# A minibinder against the enamine deaminase RidA

The target was the enamine deaminase RidA from Gammaproteobacteria.

Target sequence: MKKQKIYSGAPWEKTVSYCRAIRVGDHIFVSGTTSINESGEIIGIGDVYQQAKFIFNKIENVLHELDSSLEDIVRTRTFITDMNNFEGFSKAHGECFSGIDPAATCVEVSGFVDKNLLIEIEVDAIIM

Starting binder: DRRQRFRMDLRDEGREYRVVVRVRGSSDTSASASIDGDTLTADIRSSDGDSIRAEVSLEDLRNMPFSKSKRFRLRFPGSNDRVLVDVYQKN

Predicted complex (target, then binder):
């Protein structure tokens, strides 16, 4: 099976040896994604709902590069820094995946590289 | 199961759109897509003589609040072949 990798150009991709997303046959794995834009700015500071929406837009764009879409997502894993943000996350997730209903996990973690990042999401997709 | 995939890129008024057609089944297929006014049409034909069509408004596609893609889940009437059509505006 051929591996197809997408790179965003983020500085850590080369240093840590990882890609934005990888497709192997019909299976797609998207690396943990935050609300950092192409300019290195954090979108939605203080607002987990806005961070999640931006993340899902980034993930959608990556999936489109692999000839896939949000419709193919079968698994989401979400990491948040404060469980008080669960409602904002769950609102964004519910809006994004209505009718798709992926398997999902949301857990609290102690933090990310930048304190303004409230949420990180990774997804798996299967083209069927 | 036999899998076939078609990718078609279309331009309209400075915007680029992509149609991805995926077919799972036994029949040979072909696919084409076009834009006429505000309507994008994808036509999928089987070697068995069946055809199906997906149509989407470009304006509706551009104004979707959470997703810029539309998926059609179709089947050829004469076979059990599954057809998925994804239409979206490219970044």
């Amino acid at each position: 099976m051929k591996k197809q990798k997408i790179y965003s150009g983020a500085p850590w991709e080369k240093t840590v040896s990882y890609c934005r997303a990888i497709r192997v046959g019909d299976h797609i794995f998207v690396s943990g994604t935050t609300s950092i834009n192409e300019s290195g700015e954090i979108i939605g500071i203080g607002d987990v709902y806005q961070q999640a929406k931006f993340i899902f837009n980034k993930i959608e764009n990556v999936l489109h590069e692999l000839d896939s879409s949000l419709e193919d997502i079968v698994r989401t894993r979400t990491f948040i820094t404060d469980m008080n943000n669960f409602e904002g996350f769950s609102k964004a997730h519910g809006e994004c995946f209505s009718g798709i209903d992926p398997a999902a996990t949301c857990v609290e973690v102690s933090g990310f590289v930048d304190k303004n990042l409230l949420i990180e999401i990774e997804v798996d997709a299967i083209i069927m | 199961d036999r899998r076939q995939r078609f990718r078609m890129d279309l331009r309209d008024e400075g915007r680029e759109y992509r149609v991805v057609v995926r077919v799972r089944g036994s029949s040979d297929t072909s696919a084409s897509a076009s834009i006429d006014g505000d309507t994008l049409t994808a036509d999928i034909r089987s070697s068995d003589g069946d055809s199906i069509r997906a149509e989407v408004s470009l304006e509706d596609l551009r104004n979707m609040p959470f997703s810029k893609s539309k998926r059609f889940r179709l089947r050829f009437p004469g076979s059990n072949d599954r057809v998925l059509v994804d239409v979206y505006q490219k970044n």

The structures, and whether binding rose or fell with each swap, were computed and have not been checked by experiment.

## The binder's first strand

The first step, R7F, weakened predicted binding relative to the starting design. The binder's R7 had formed a salt bridge with D67, in a target loop. Phenylalanine has no charge to offer a carboxylate, and the variant could not be placed on the target with confidence.

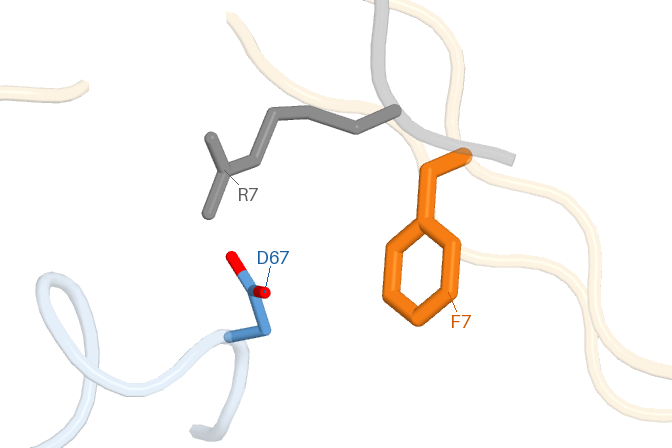
R7F beside the target's D67, with the old side chain in gray, the new one in orange and target residues in blue. Each close-up shows one of several predicted models, with close polar atoms joined by dashes; only those that persist from model to model count as bonds in the text.

Predicted binding was also weaker with R7Q, and the pose was again uncertain. Glutamine can donate hydrogen bonds but is shorter and neutral, so polarity alone was apparently no substitute for arginine. The starting design remained the running best.

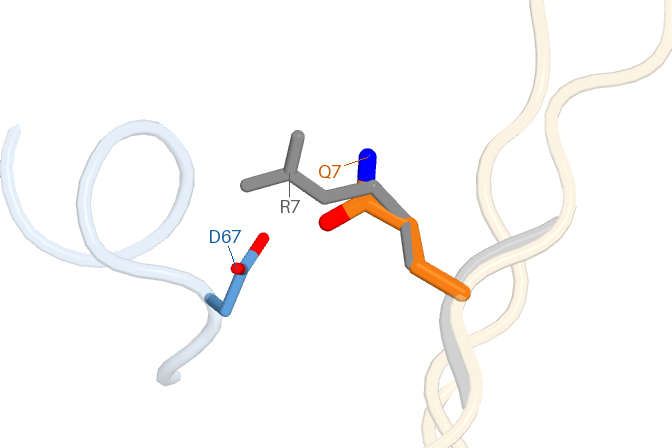
R7Q near the target's D67, with the variant laid onto the earlier design's pose.

## Strands 6 and 7

Y88T, on the binder's seventh strand, gave weaker predicted binding. The tyrosine had rested against the target's helical H64 and hydrogen-bonded to its backbone. Threonine keeps a hydroxyl but probably lacks the reach for either job, and no reliable pose emerged.

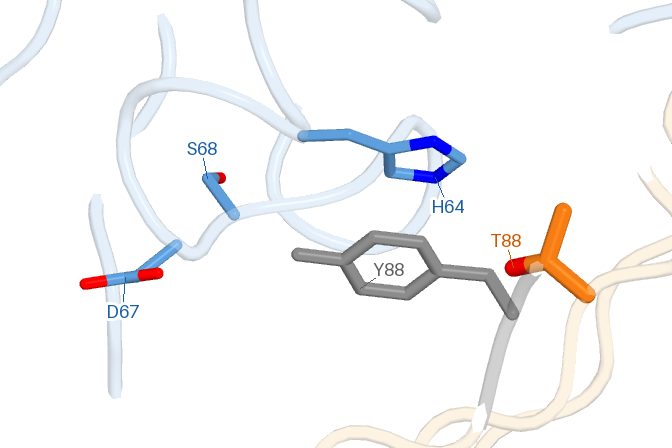
Y88T with the target's H64, D67 and S68.

With D86F, predicted binding became much weaker. The binder's D86 sat close to the target's D72, so removing one of two like charges might have been expected to help. The variant had no trustworthy pose, however, and the contacts do not explain the loss.

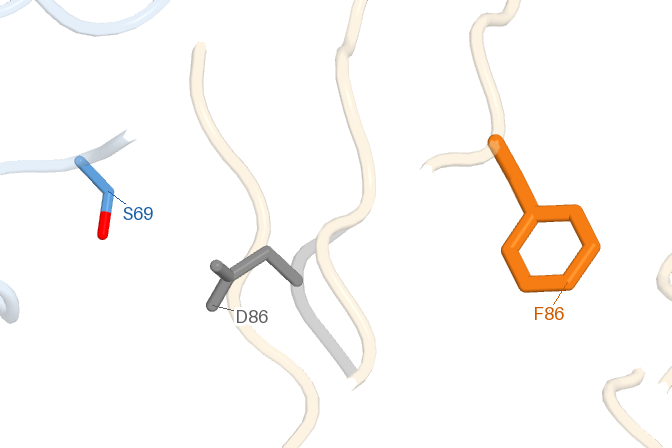
D86F near the target's S69, with the variant laid onto the earlier design's pose.

R71K, on strand 6, weakened predicted binding. The binder's arginine had lain against the target's E71 while forming a salt bridge with D72. Lysine preserved the charge, yet left the pose uncertain, suggesting that the length and flat guanidinium of arginine mattered too.

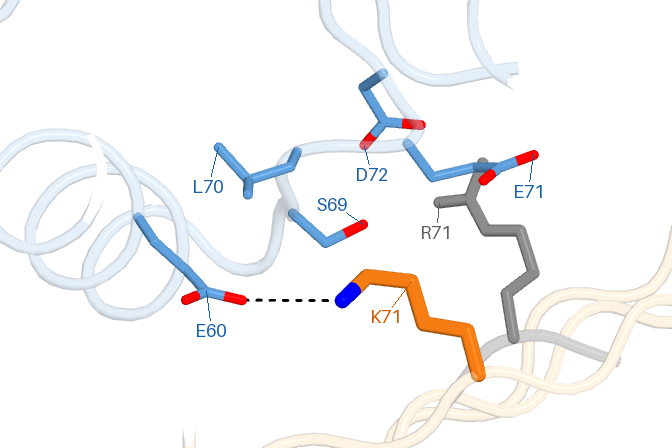
R71K among the target's E60, S69, L70, E71 and D72.

Y88V was likewise predicted to bind more weakly, with no dependable pose. Both a polar and a nonpolar small branched residue had now fallen short of tyrosine, which pointed to a need for the ring against the target's H64.

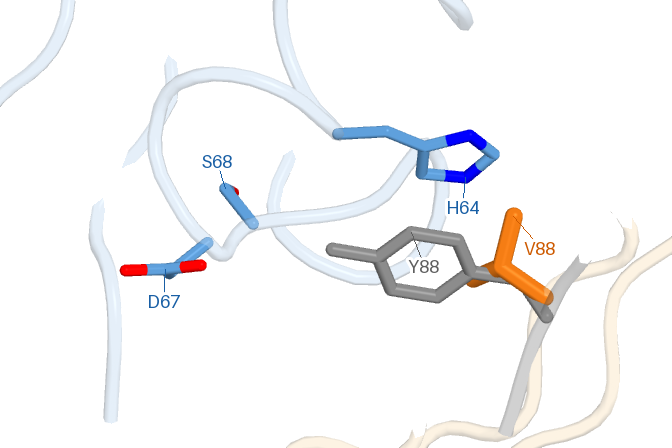
Y88V with the target's H64, D67 and S68.

For D86Y, predicted binding was weaker and the placement unresolved. Like phenylalanine, tyrosine removed the charge near the target's D72 but added a large ring. That bulk may fit poorly here, although the contacts could not establish it.

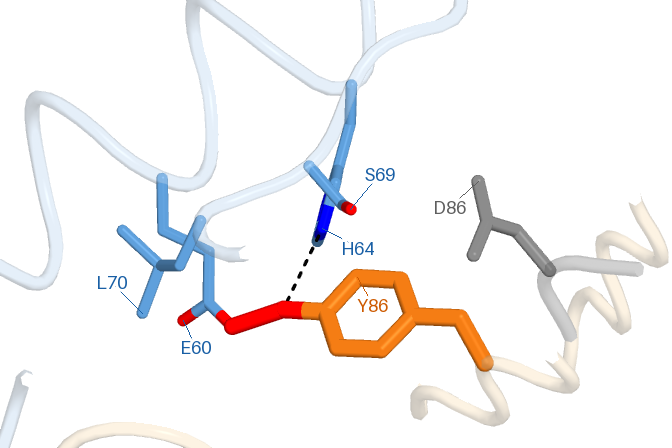
D86Y with the target's E60, H64, S69 and L70.

## The loop at 66–68 and the first strand

K68T left predicted binding about the same. The binder's K68 had made a backbone hydrogen bond to E60 and another hydrogen bond to N61, both on a target helix. Threonine kept the first and lost the second, at little apparent cost in this design. The swap was not retained.

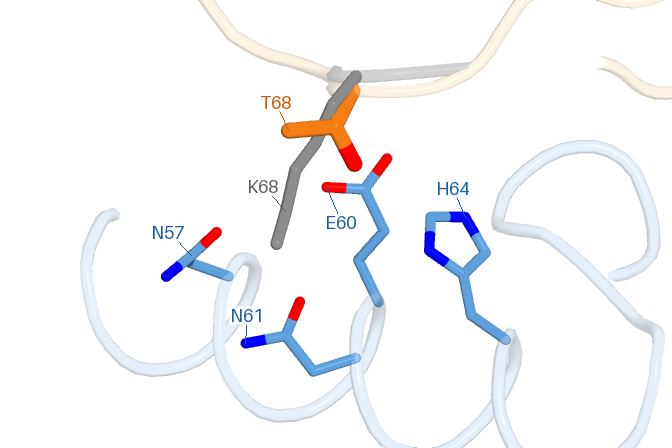
K68T facing the target's N57, E60, N61 and H64.

R7Y made predicted binding weaker and yielded no convincing pose. It was the third neutral replacement to do so, strengthening the inference that the salt bridge to the target's D67 helped hold the binder in place.

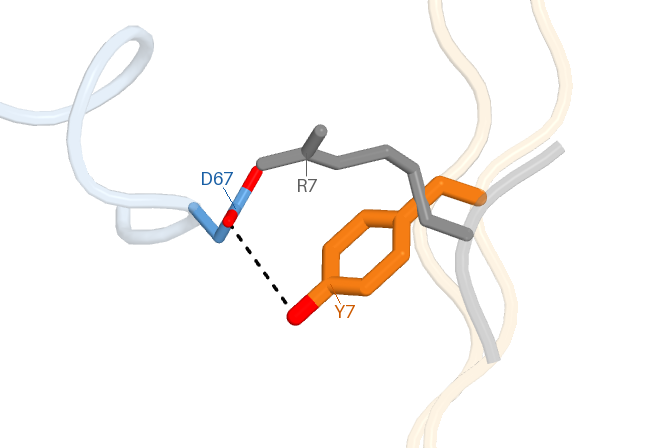
R7Y beside the target's D67.

R5F made predicted binding stronger. The binder's R5 had packed against the target's D67 and formed a salt bridge with it, but had also put a positive charge near the target's R23. Phenylalanine kept the packing without the charge, and relief of that repulsion plausibly outweighed the lost bridge. Elsewhere, the binder's R82 gained a hydrogen bond to the backbone of the target's M128, while the binder's R22 lost its salt bridge to D72. This variant became the running best.

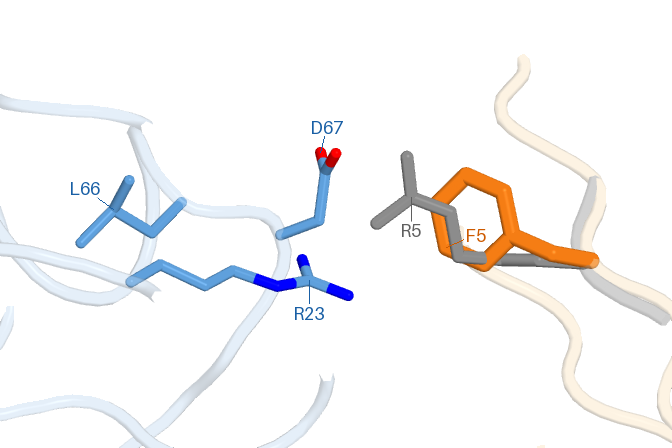
R5F with the target's R23, L66 and D67.

## The binder's C-terminal tail

Adding K90M made predicted binding much stronger. The binder's lysine had no lasting contact with the target, whereas methionine, flexible and nonpolar, settled against the target's H64.

The surrounding contacts shifted as well. The binder's R18 gained a hydrogen bond to the backbone of H64, and its Y88 now lay against the target's D67 and hydrogen-bonded to that residue's backbone. The binder's F66 meanwhile lost touch with the target's K53, F56 and C96. The gain may therefore reflect closer seating around H64 and D67 as well as the methionine's own contact. R5F/K90M was the new running best.

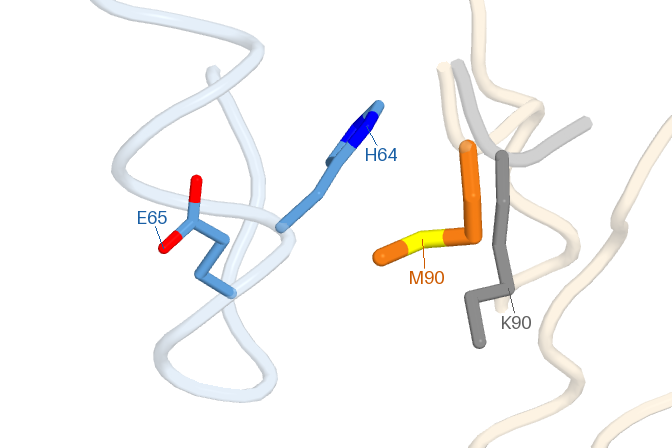
K90M beside the target's H64 and E65.

Next door, N91P weakened predicted binding. The binder's terminal asparagine had made no steady contact, and proline added packing against the target's N61, so the contacts do not account for the result. Proline's restricted backbone may have hindered the tail.

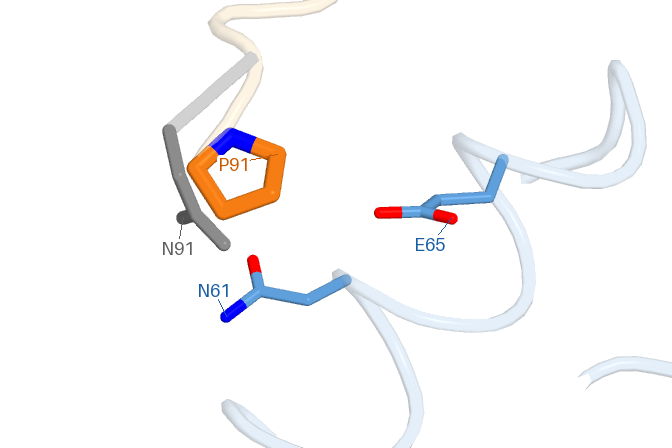
N91P near the target's N61 and E65.

## Along the target's acidic surface

The reversion F5R left predicted binding much weaker than that of the running best. Arginine again sat near the target's R23, this time with neither packing nor a salt bridge to D67. The binder's R22 regained its bridge to the target's D72 and shed its own close approach to R23, and the binder's F66 touched K53 again, but these changes did not compensate. Both directions of the swap thus favored phenylalanine at position 5.

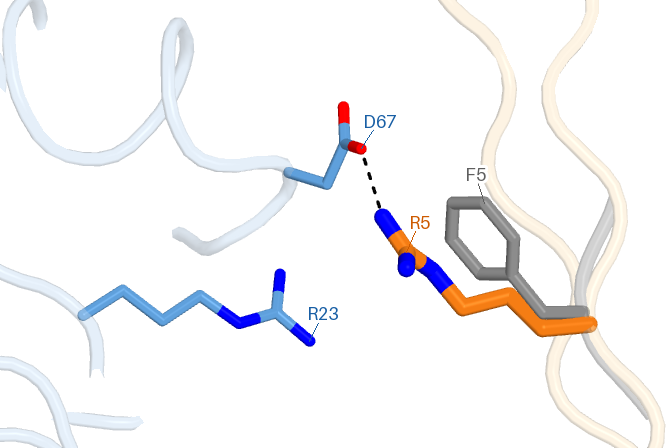
F5R with the target's R23 and D67.

Predicted binding was also much weaker after F66R. In the running best, this binder loop residue packed against E95 on a target helix. Arginine might in principle pair with that glutamate, but no credible pose was found. The ring's packing surface may have counted for more than a complementary charge.

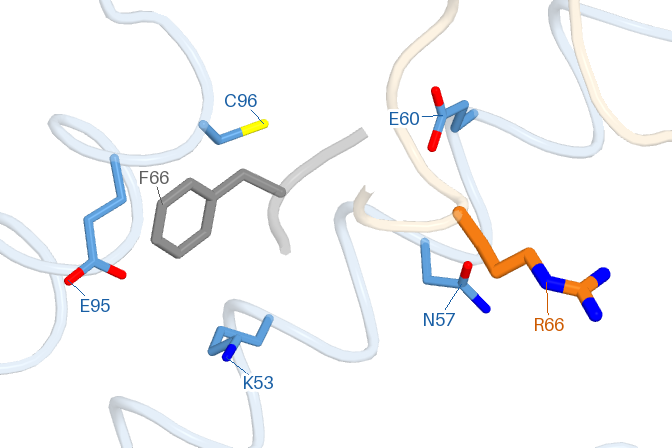
F66R with the target's K53, N57, E60, E95 and C96, the variant laid onto the earlier design's pose.

K68R made no appreciable difference to predicted binding. Arginine kept the backbone hydrogen bond to the target's E60 and the hydrogen bond to N61, and traded lysine's packing on E60 for a salt bridge. The two long basic side chains seemed to serve about equally, and lysine stayed.

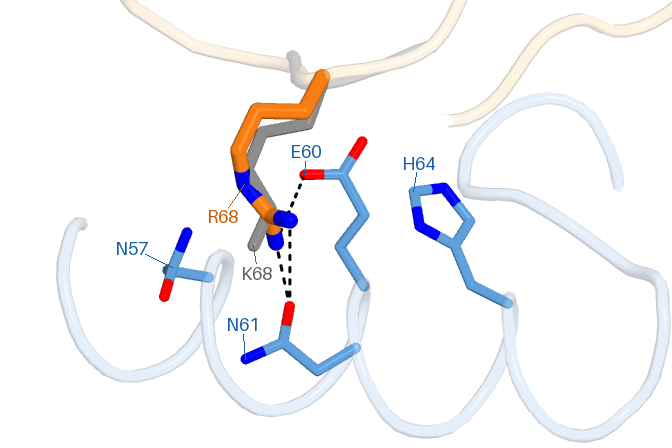
K68R facing the target's N57, E60, N61 and H64.

K68T, now made on R5F/K90M, gave weaker predicted binding. Threonine kept the backbone bond to the target's E60 and added another hydrogen bond to it, but lost the N61 bond and the packing on E60. Lysine had not made that packing contact in the starting design, which may be why the same swap had been harmless there.

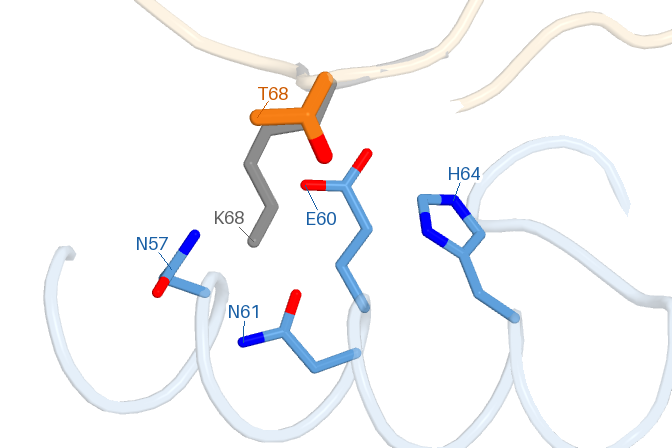
K68T in the R5F/K90M design, with the target's N57, E60, N61 and H64.

Much weaker predicted binding followed R3Y. The binder's R3, on the first strand, had formed a salt bridge with D26 in a target loop, and tyrosine found no steady partner. That charge pair was probably an important anchor.

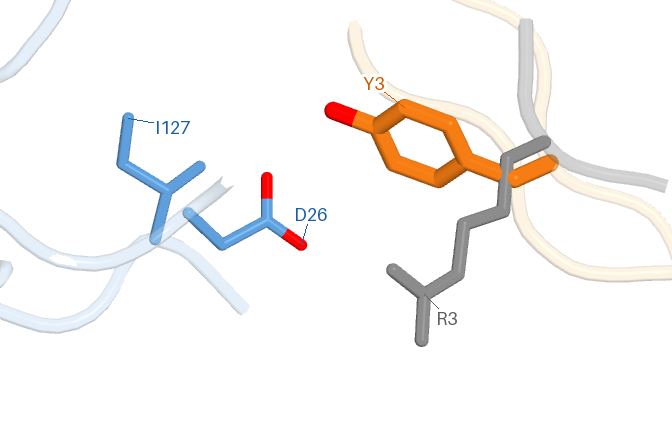
R3Y near the target's D26 and I127.

## Strand 7 against H64 and the adjoining loop

With Y88F, predicted binding was stronger. In the running best, the binder's tyrosine had packed across the target's H64, D67, S68 and S69 and hydrogen-bonded to the backbone of D67 and S68. Phenylalanine gave up those bonds but kept all the packing, and the binder's V20 came into contact with D67. Taken with the threonine and valine results, this suggested that the ring was what mattered. The hydroxyl may have cost more to strip of water than its bonds repaid. The swap was kept.

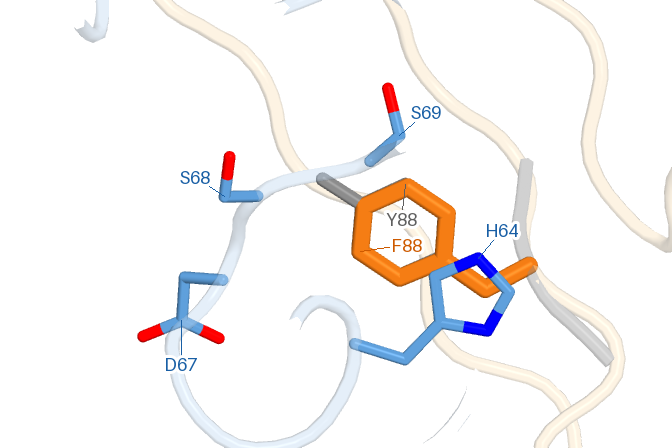
Y88F against the target's H64, D67, S68 and S69.

## The resulting complex

The best design overall was R5F/Y88F/K90M. Its predicted binding was much stronger than that of the start, and its interface was modelled with confidence.

Final binder: DRRQFFRMDLRDEGREYRVVVRVRGSSDTSASASIDGDTLTADIRSSDGDSIRAEVSLEDLRNMPFSKSKRFRLRFPGSNDRVLVDVFQMN

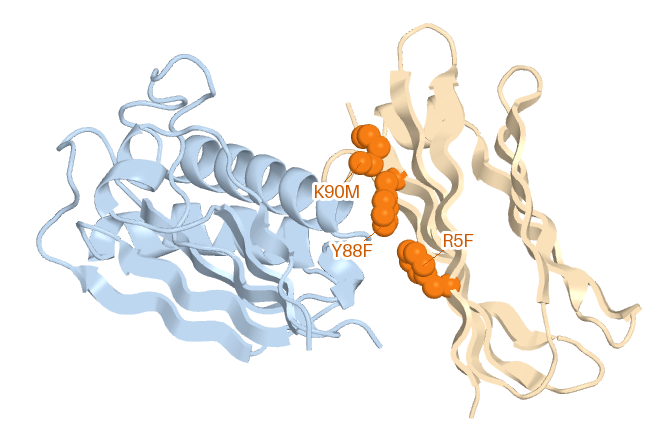
The whole final complex, with the target in pale blue, the binder in pale orange and the side chains that differ from the start as orange spheres.

## What this surface of RidA asks of a binder

The predictions favored arginines aimed at the target's carboxylates: the binder's R3 at D26, R7 at D67 and R71 at D72. Neutral replacements at 3 and 7, and even lysine at 71, weakened predicted binding. The binder's R18 and R73 also formed salt bridges, with the target's D67 and E71 respectively, but were never varied.

Among those charges, the predictions favored nonpolar packing: the binder's F5 on D67, F88 across H64 and the target's 67–69 loop, M90 on H64 and F66 on E95. At binder position 68, lysine or arginine suited the target's E60 and N61.

On the same computed evidence, a binder should avoid arginine at 5 beside the target's R23, arginine at 66, aromatic rings at 86, small branched residues at 88 and proline at 91. Threonine at 68 was tolerated in the starting design but not after R5F/K90M.